A surface that mixes acidic side chains, glycine-rich stretches and small hydrophobic patches poses an awkward chemical problem: a binder has to displace water from polar groups while finding enough nonpolar surface to grip. Here that surface belongs to the probable transcription termination protein NusA of Halobacterium salinarum, and the binder is a 76-residue minibinder.

Target sequence: MTIRLSDEARQLIAVFETETDATAVDCLPDDDRVVYVVTAGEMGAAIGDGGSRVDALEATLGRSVVLVEDAPTAEGFVANALSPAAVYNVTVSENDTTVAYAEVAHEDKGVAIGADGTNIETAKELAARHFDIDDIQLT

Starting design: RNVSLWFRRFFNEIAYFIKRNGKRATPEAVIQYIRRRAEMNPDLEVLKYEDGIAVLRHRDEEVVIRLKKMSFEVIQ

Structure prediction before any mutation:
């Protein structure tokens, strides 16, 4: 299944791939920030020494940049999408709906949710796009 | 002593995790992040973790890092 990219997302991916040594498989643009799903194994190249490539990309875009590493499993992907929260485990339950239950360090639950729920809502959107997950619940 | 490209990139990922977590990037938070990465990558192992010192192995390469609040350093 191929992720459909808007024209804006495709243009932002082209900028990402020009400014970093990495590739992206998805991009969620927003007024305040741009979220990239980075090809698995390429996060280090995308970040650069001391975060230098992320910093340069943020300067070019004029927006903050969030990187989420792609993963081959739903469980791994959800854990990556809840970054920077420490996720101990993810269990996916498929009944009437598909729900990912992410066990997060108690002190990190606020981080996983993010300001105004932006982090967890982004994680939910990515999980739905990439793994058909209907919801993420923190445990 | 130069570490492999793989470990250089992995250290960048640890640095990014620390940047995103700010004050919450305790040694405990960082080691949990590393353990999660090891669960997803069979070539990566946490051989030992005690007193903020982690011994990591990727394939046949071992490194030793010290985890501190909001930072880490490679000590071997």
């Amino acid at each position: 299944m191929t992720i459909r990219l808007s024209d804006e997302a495709r243009q932002l991916i082209a900028v990402f791939e020009t400014e970093t040594d990495a590739t992206a498989v998805d991009c969620l643009p927003d007024d305040d920030r741009v979220v990239y799903v980075v090809t698995a194994g390429e996060m280090g190249a995308a970040i650069g020494d001391g975060g230098s490539r992320v910093d340069a990309l943020e300067a070019t875009l004029g927006r903050s940049v969030v990187l989420v590493e792609d993963a081959p499993t739903a469980e791994g992907f959800v854990a990556n999408a809840l970054s920077p929260a420490a996720v101990y485990n993810v269990t996916v339950s498929e009944n009437d709906t598909t729900v990912a239950y992410a066990e997060v360090a108690h002190e990190d639950k606020g981080v996983a949710i993010g300001a105004d729920g932006t982090n967890i809502e982004t994680a939910k959107e990515l999980a739905a796009r990439h793994f058909d997950i209907d919801d993420i619940q923190l445990t | 002593r130069n570490v492999s490209l793989w470990f250089r990139r992995f250290f960048n990922e640890i640095a990014y995790f620390i940047k995103r977590n700010g004050k919450r990037a305790t040694p405990e938070a960082v080691i949990q992040y590393i353990r999660r990465r090891a669960e997803m990558n069979p070539d990566l192992e946490v051989l030992k973790y005690e007193d903020g010192i982690a011994v990591l192995r990727h394939r046949d390469e071992e490194v030793v890092i010290r985890l501190k609040k909001m930072s880490f350093e490679v000590i071997q």

All structures are predicted, and every binding outcome is computed from them rather than measured.

The first mutant carries Y16I in binder helix 1. The starting design has no reliable placement on the target, so the tyrosine has no assignable contacts. The predicted effect on binding is detrimental. The mutant cannot be placed reliably either, which leaves the loss unexplained, and the start remains the running best.

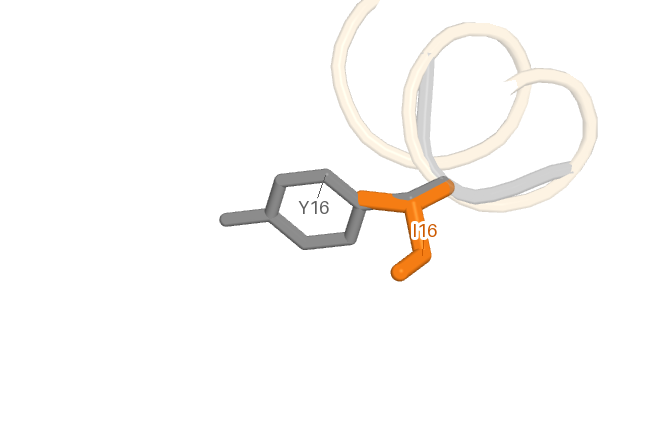
Y16I, with the old binder laid onto the new pose, the old side chain gray and the new one orange; target residues, blue in close-ups, are too distant to be drawn. Only one of the repeated predictions is pictured each time, with dashes for its possible hydrogen bonds; the text goes by what most predictions agree on, which may be fewer bonds.

N12T puts a β-branched alcohol in place of a helix 1 amide whose partners are likewise unknown. With it in place, predicted binding is about the same as for the running best. The pose stays uncertain, and N12 is kept.

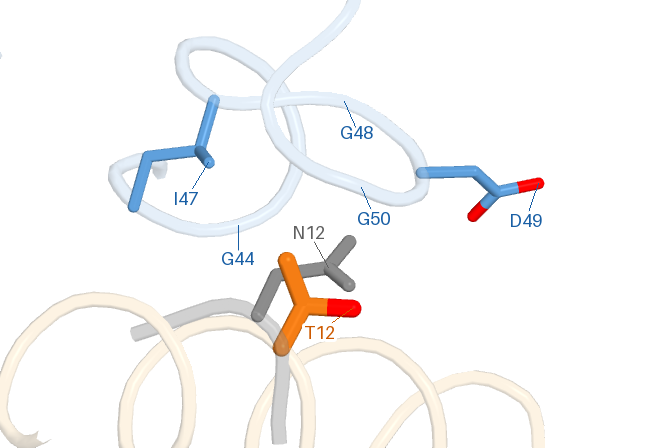
N12T with target residues G44, I47, G48, D49 and G50.

N12S and K19R together alter two helix 1 residues with no defined contacts. According to the prediction, the pair makes the binder no better or worse at holding the target. There is still no dependable pose to interpret, and neither mutation is retained.

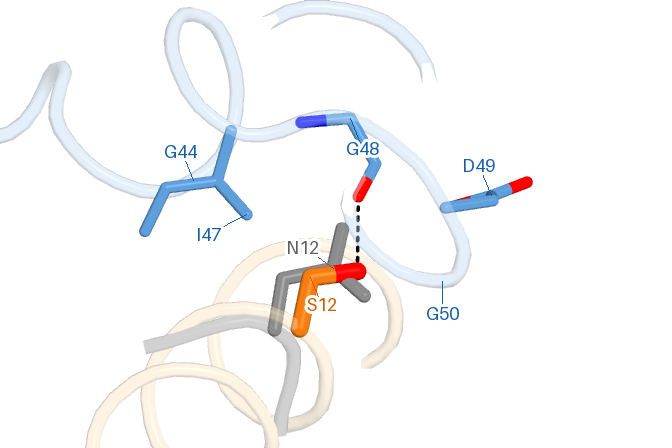
N12S with target residues G44, I47, G48, D49 and G50.

The next mutant pairs K19R with R37K in helix 2, where the old arginine also has no assignable partner. Predicted binding is up sharply against the running best. The binder now takes a definite pose, with salt bridges from R19 to target D55 and from K37 to target E69. An acidic partner for each helix plausibly fixes the orientation, though neither mutation can be credited alone. This mutant becomes the running best.

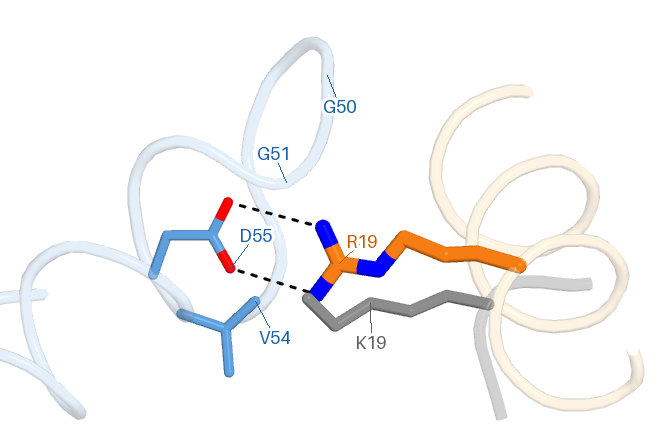
K19R with target residues G50, G51, V54 and D55.

Q32R changes a helix 2 glutamine that hydrogen-bonds to the backbone of target V87 and rests against Y88. The mutant is expected to be about as potent a binder as the running best. R32 contacts target A86, hydrogen-bonds to Y88 and pairs with D108, but the V87 bond goes, as does the bond from binder R20 to target S83. Gains and losses may cancel, and Q32 stays.

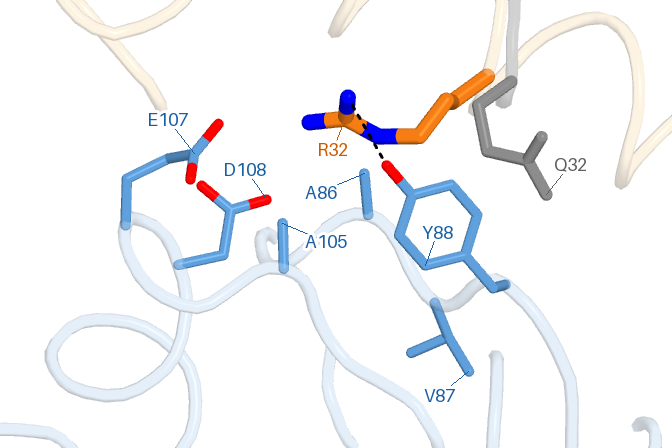
Q32R with target residues A86, V87, Y88 and D108.

R36I replaces a helix 2 arginine that lies against target A79 and V87 and hydrogen-bonds to N80. If the binder undergoes this mutation, the complex is predicted to form far less readily. Isoleucine only grazes target V87 and Y88, and binder Q32 loses its backbone bond. A short nonpolar branch probably lacks both the reach and the hydrogen bonding this spot rewards.

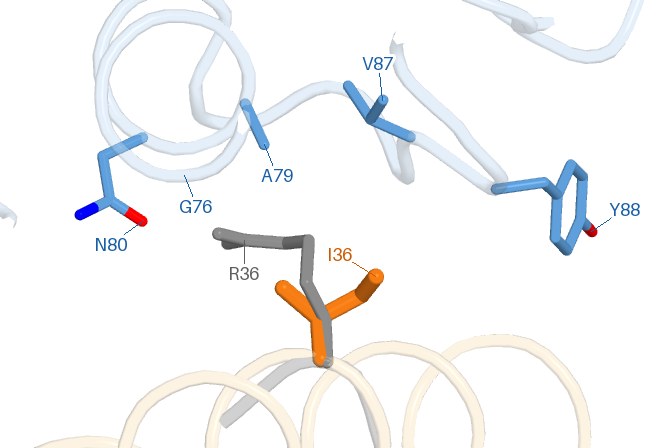
R36I with target residues A79, N80, V87 and Y88.

R36S puts a small hydroxyl in place of the same arginine. The computed effect on binding is strongly detrimental. Serine makes only marginal contact with target V87, and a new salt bridge from binder R9 to target D21 does not compensate. Polarity seems of little use unless it reaches a partner, and R36 stays.

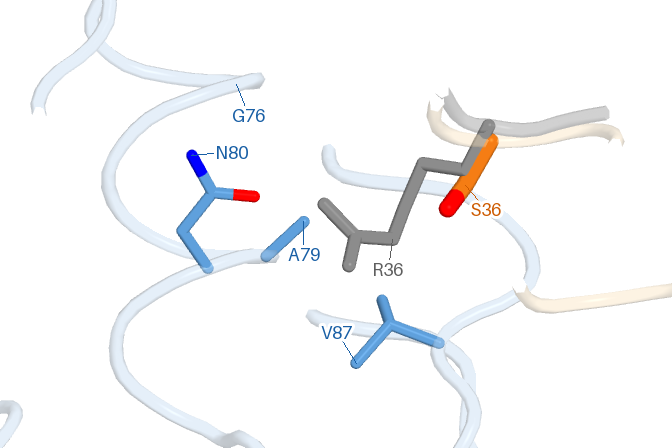
R36S with target residues G76, A79, N80 and V87.

R24E reverses the charge of a binder loop residue that pairs with target D108 and leans on V111. With E24 in place, modelled binding is about the same as for the running best. The glutamate holds no lasting contact, while binder N12 gains contacts with target G44 and I47. The loop's salt bridge may be dispensable, or its loss offset. R24 is kept.

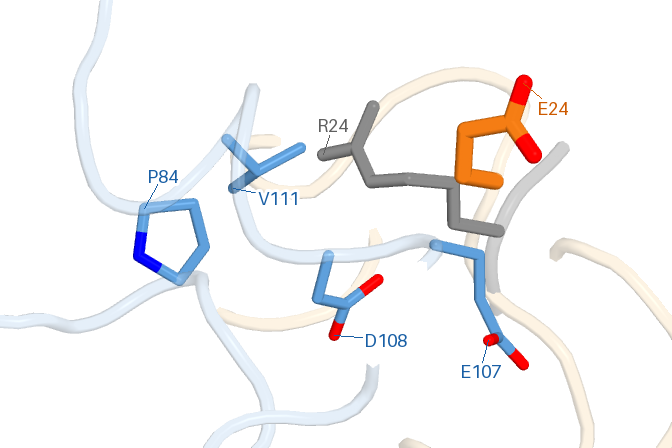
R24E with target residues P84, E107, D108 and V111.

Y16M removes a ring that now sits against target I47 and V54. According to the prediction, it makes the binder worse at holding the target. Methionine touches the same two residues, so the broad, rigid ring may simply cover this hydrophobic patch better than a flexible chain. Y16 stays.

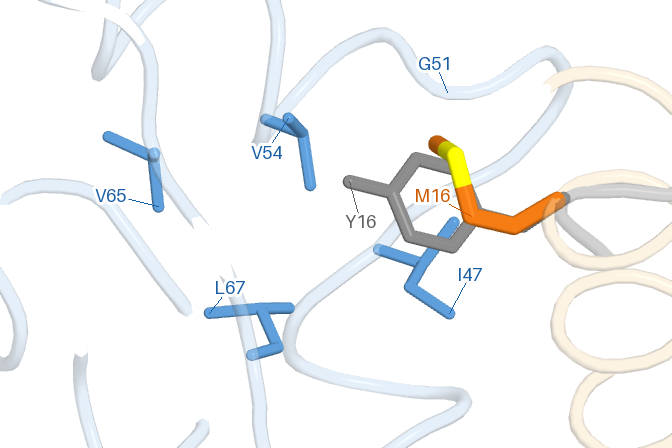
Y16M with target residues I47, V54, V65 and L67.

R9Y changes a helix 1 arginine lying over target G44 and A45. Predicted binding is down against the running best. Tyrosine covers the same pair, but contacts shift elsewhere, with binder E13 leaving target G44 and binder Q32 losing its backbone bond. Removing a positive charge near target D21 may also cost something. R9 is kept.

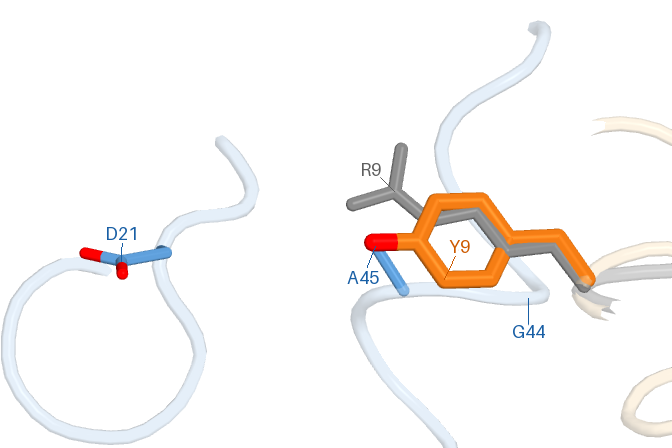
R9Y with target residues D21, G44 and A45.

N21S and R36N come together. Binder N21, in helix 1, touches target P84 and bonds to its backbone, while binder R36 engages target A79, N80 and V87. The pair is predicted to leave the binder about as potent as the running best. S21 only brushes target P84, and N36 hydrogen-bonds to the target backbone at V87. That bond may stand in for the arginine's, or one mutation may offset the other. The pair is not adopted.

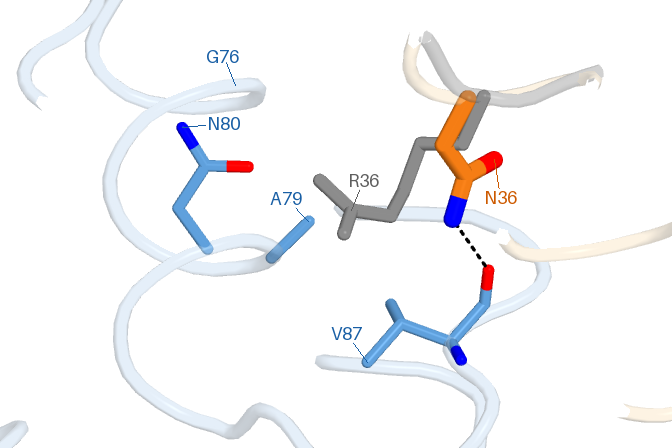
R36N with target residues G76, A79, N80 and V87.

M40Y enlarges a helix 2 residue that nestles against target G76 and N80. With this mutation, the complex is expected to form less readily. Tyrosine reaches target P72 and T73 and bonds to the G76 backbone, but leaves N80. The added contacts apparently do not replace methionine's fit, so M40 stays.

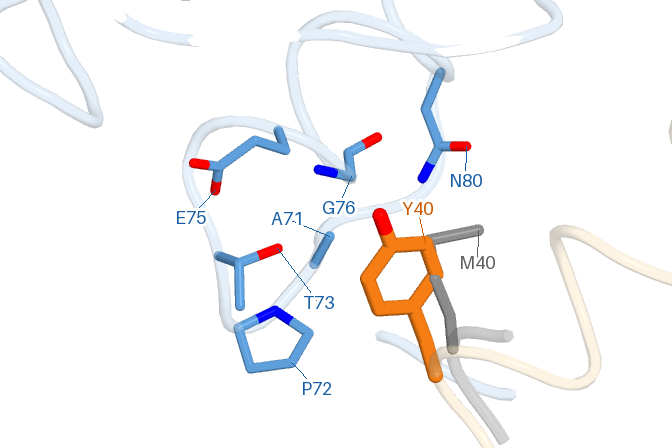
M40Y with target residues P72, T73, G76 and N80.

R19N shortens and neutralizes the binder residue paired with target D55. The predicted effect on binding is severely detrimental. Asparagine finds no stable partner, which suggests that the salt bridge is a major anchor requiring length and positive charge. R19 is kept.

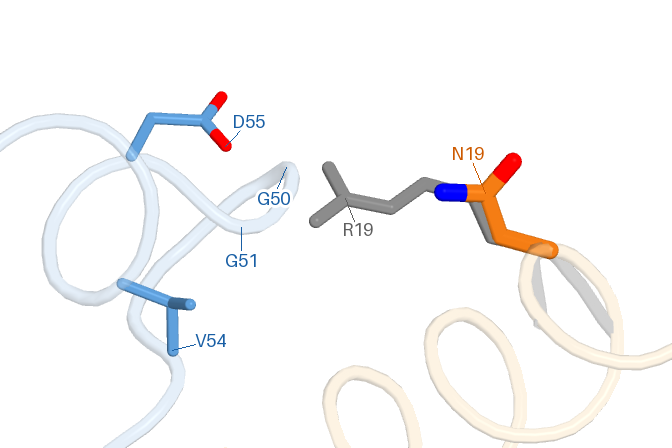
R19N with target residues G50, G51, V54 and D55.

R24M puts a nonpolar chain in place of the loop arginine that meets target D108 and V111. With it in place, predicted binding is far weaker than for the running best. Methionine rests against target E107 instead. Since R24E loses the same salt bridge without penalty, the contacts do not explain this drop. R24 stays.

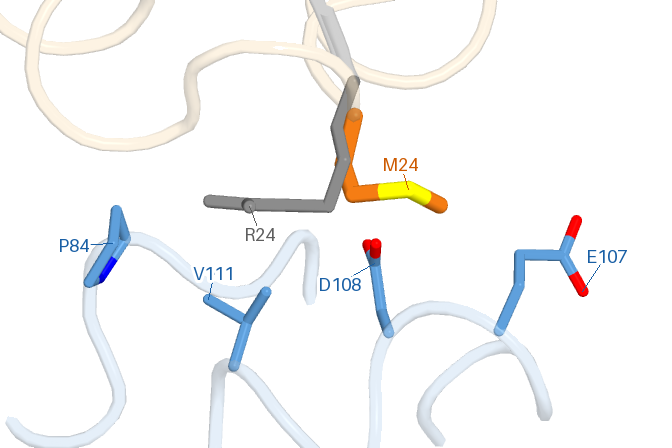
R24M with target residues P84, E107, D108 and V111.

M40H substitutes a polar ring for the methionine on target G76 and N80. According to the prediction, the binder becomes worse at holding the target. Histidine keeps G76 but, like tyrosine, loses N80, so a flexible chain may span the two better than a ring does. M40 is retained.

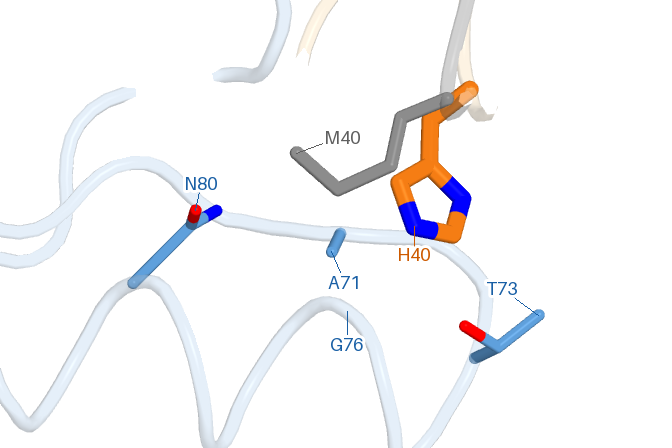
M40H with target residues A71, T73, G76 and N80.

R20L changes a helix 1 arginine that hydrogen-bonds to target S83 and lies against P84. Computed binding is up against the running best. Leucine gives up the hydrogen bond and keeps the proline contact, probably covering that nonpolar ring without the cost of desolvating a charge. R20L is carried forward.

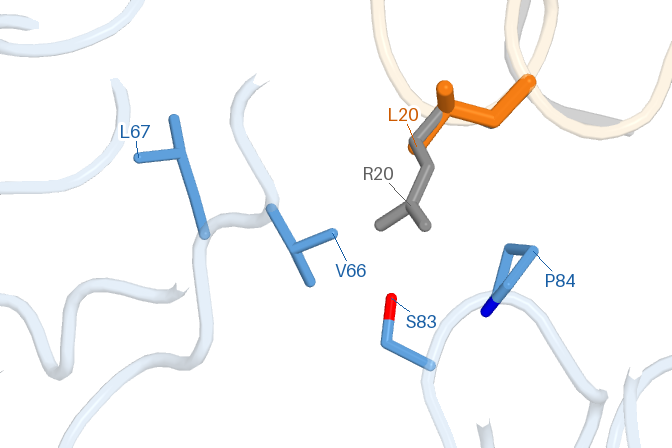
R20L with target residues V66, L67, S83 and P84.

N21S, now alone, shortens the binder residue that touches target P84 and bonds to its backbone. The prediction is that it renders the binder more potent than the running best. Serine itself scarcely meets the proline, but binder F17 now settles against it, and binder Q32 gains target A86. The smaller residue may let its neighbours seat more closely. N21S joins the running best.

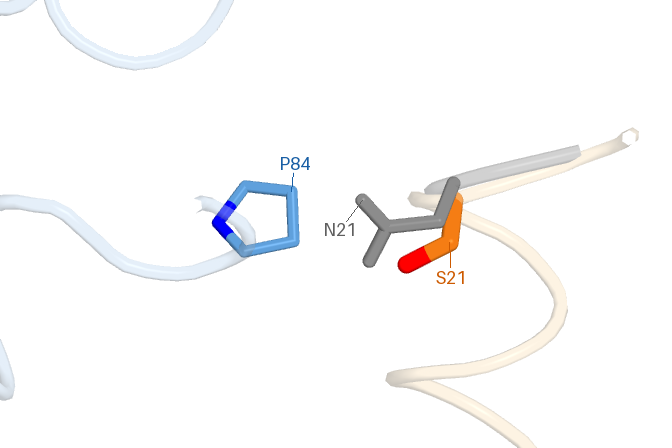
N21S with target residue P84.

Q32R is tried on this background, where the glutamine contacts target A86 and Y88 and bonds to the V87 backbone. If the binder undergoes the mutation, the complex is predicted to form about as readily. R32 keeps the packing but loses the bond, while binder R36 moves from target A79 and N80 to the backbone of V87 and Y88. The exchange appears even, and Q32 stays.

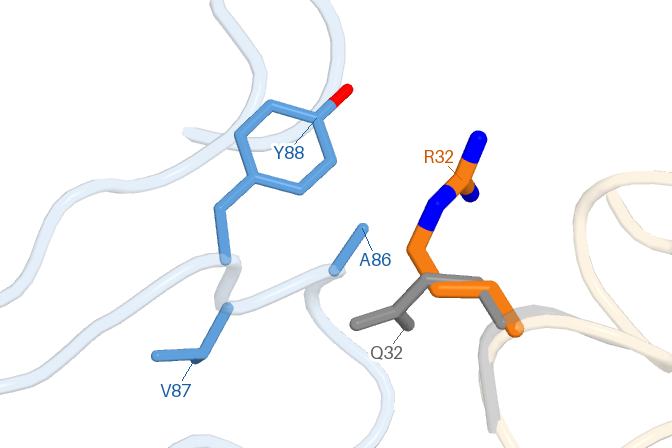
Q32R with target residues A86, V87 and Y88.

The best design overall carries K19R, R20L, N21S and R37K. Its predicted binding is far better than that of the start, and its interface is modelled with confidence.

Final design: RNVSLWFRRFFNEIAYFIRLSGKRATPEAVIQYIRRKAEMNPDLEVLKYEDGIAVLRHRDEEVVIRLKKMSFEVIQ

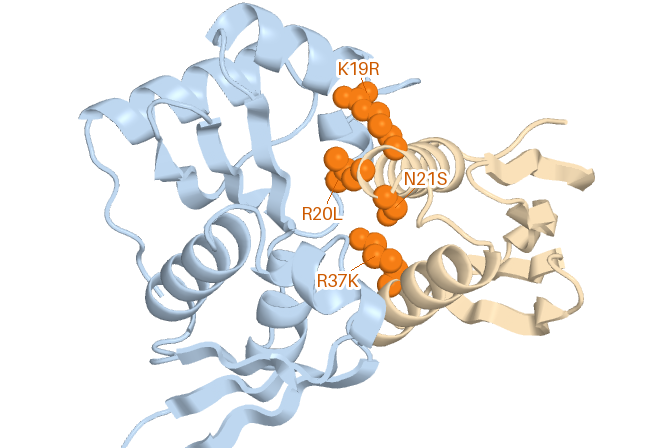
The whole final complex, with the target pale blue, the binder pale orange and the side chains that differ from the start as orange spheres.

Against this target, the predictions favor two helices that place long cationic side chains around a patch of nonpolar packing. Binder R19 pairs with target D55, and binder K37 with target E69, although the lysine is never tested alone. Helix 1 does best with an aromatic ring at 16 over target I47 and V54, and with arginine rather than tyrosine at 9. Around target P84, the preference is for leucine at binder position 20 and a small residue at 21, which may make room for F17. Helix 2 is best served by a long hydrogen-bond donor at 36 reaching target N80, and by flexible methionine at 40 across target G76 and N80.

Binder position 32 accepts glutamine or arginine, and position 24 accepts arginine or glutamate but fares poorly with methionine. The predictions also disfavor a short neutral residue at 19, isoleucine or serine at 36, isoleucine or methionine at 16, and the rings of tyrosine or histidine at 40.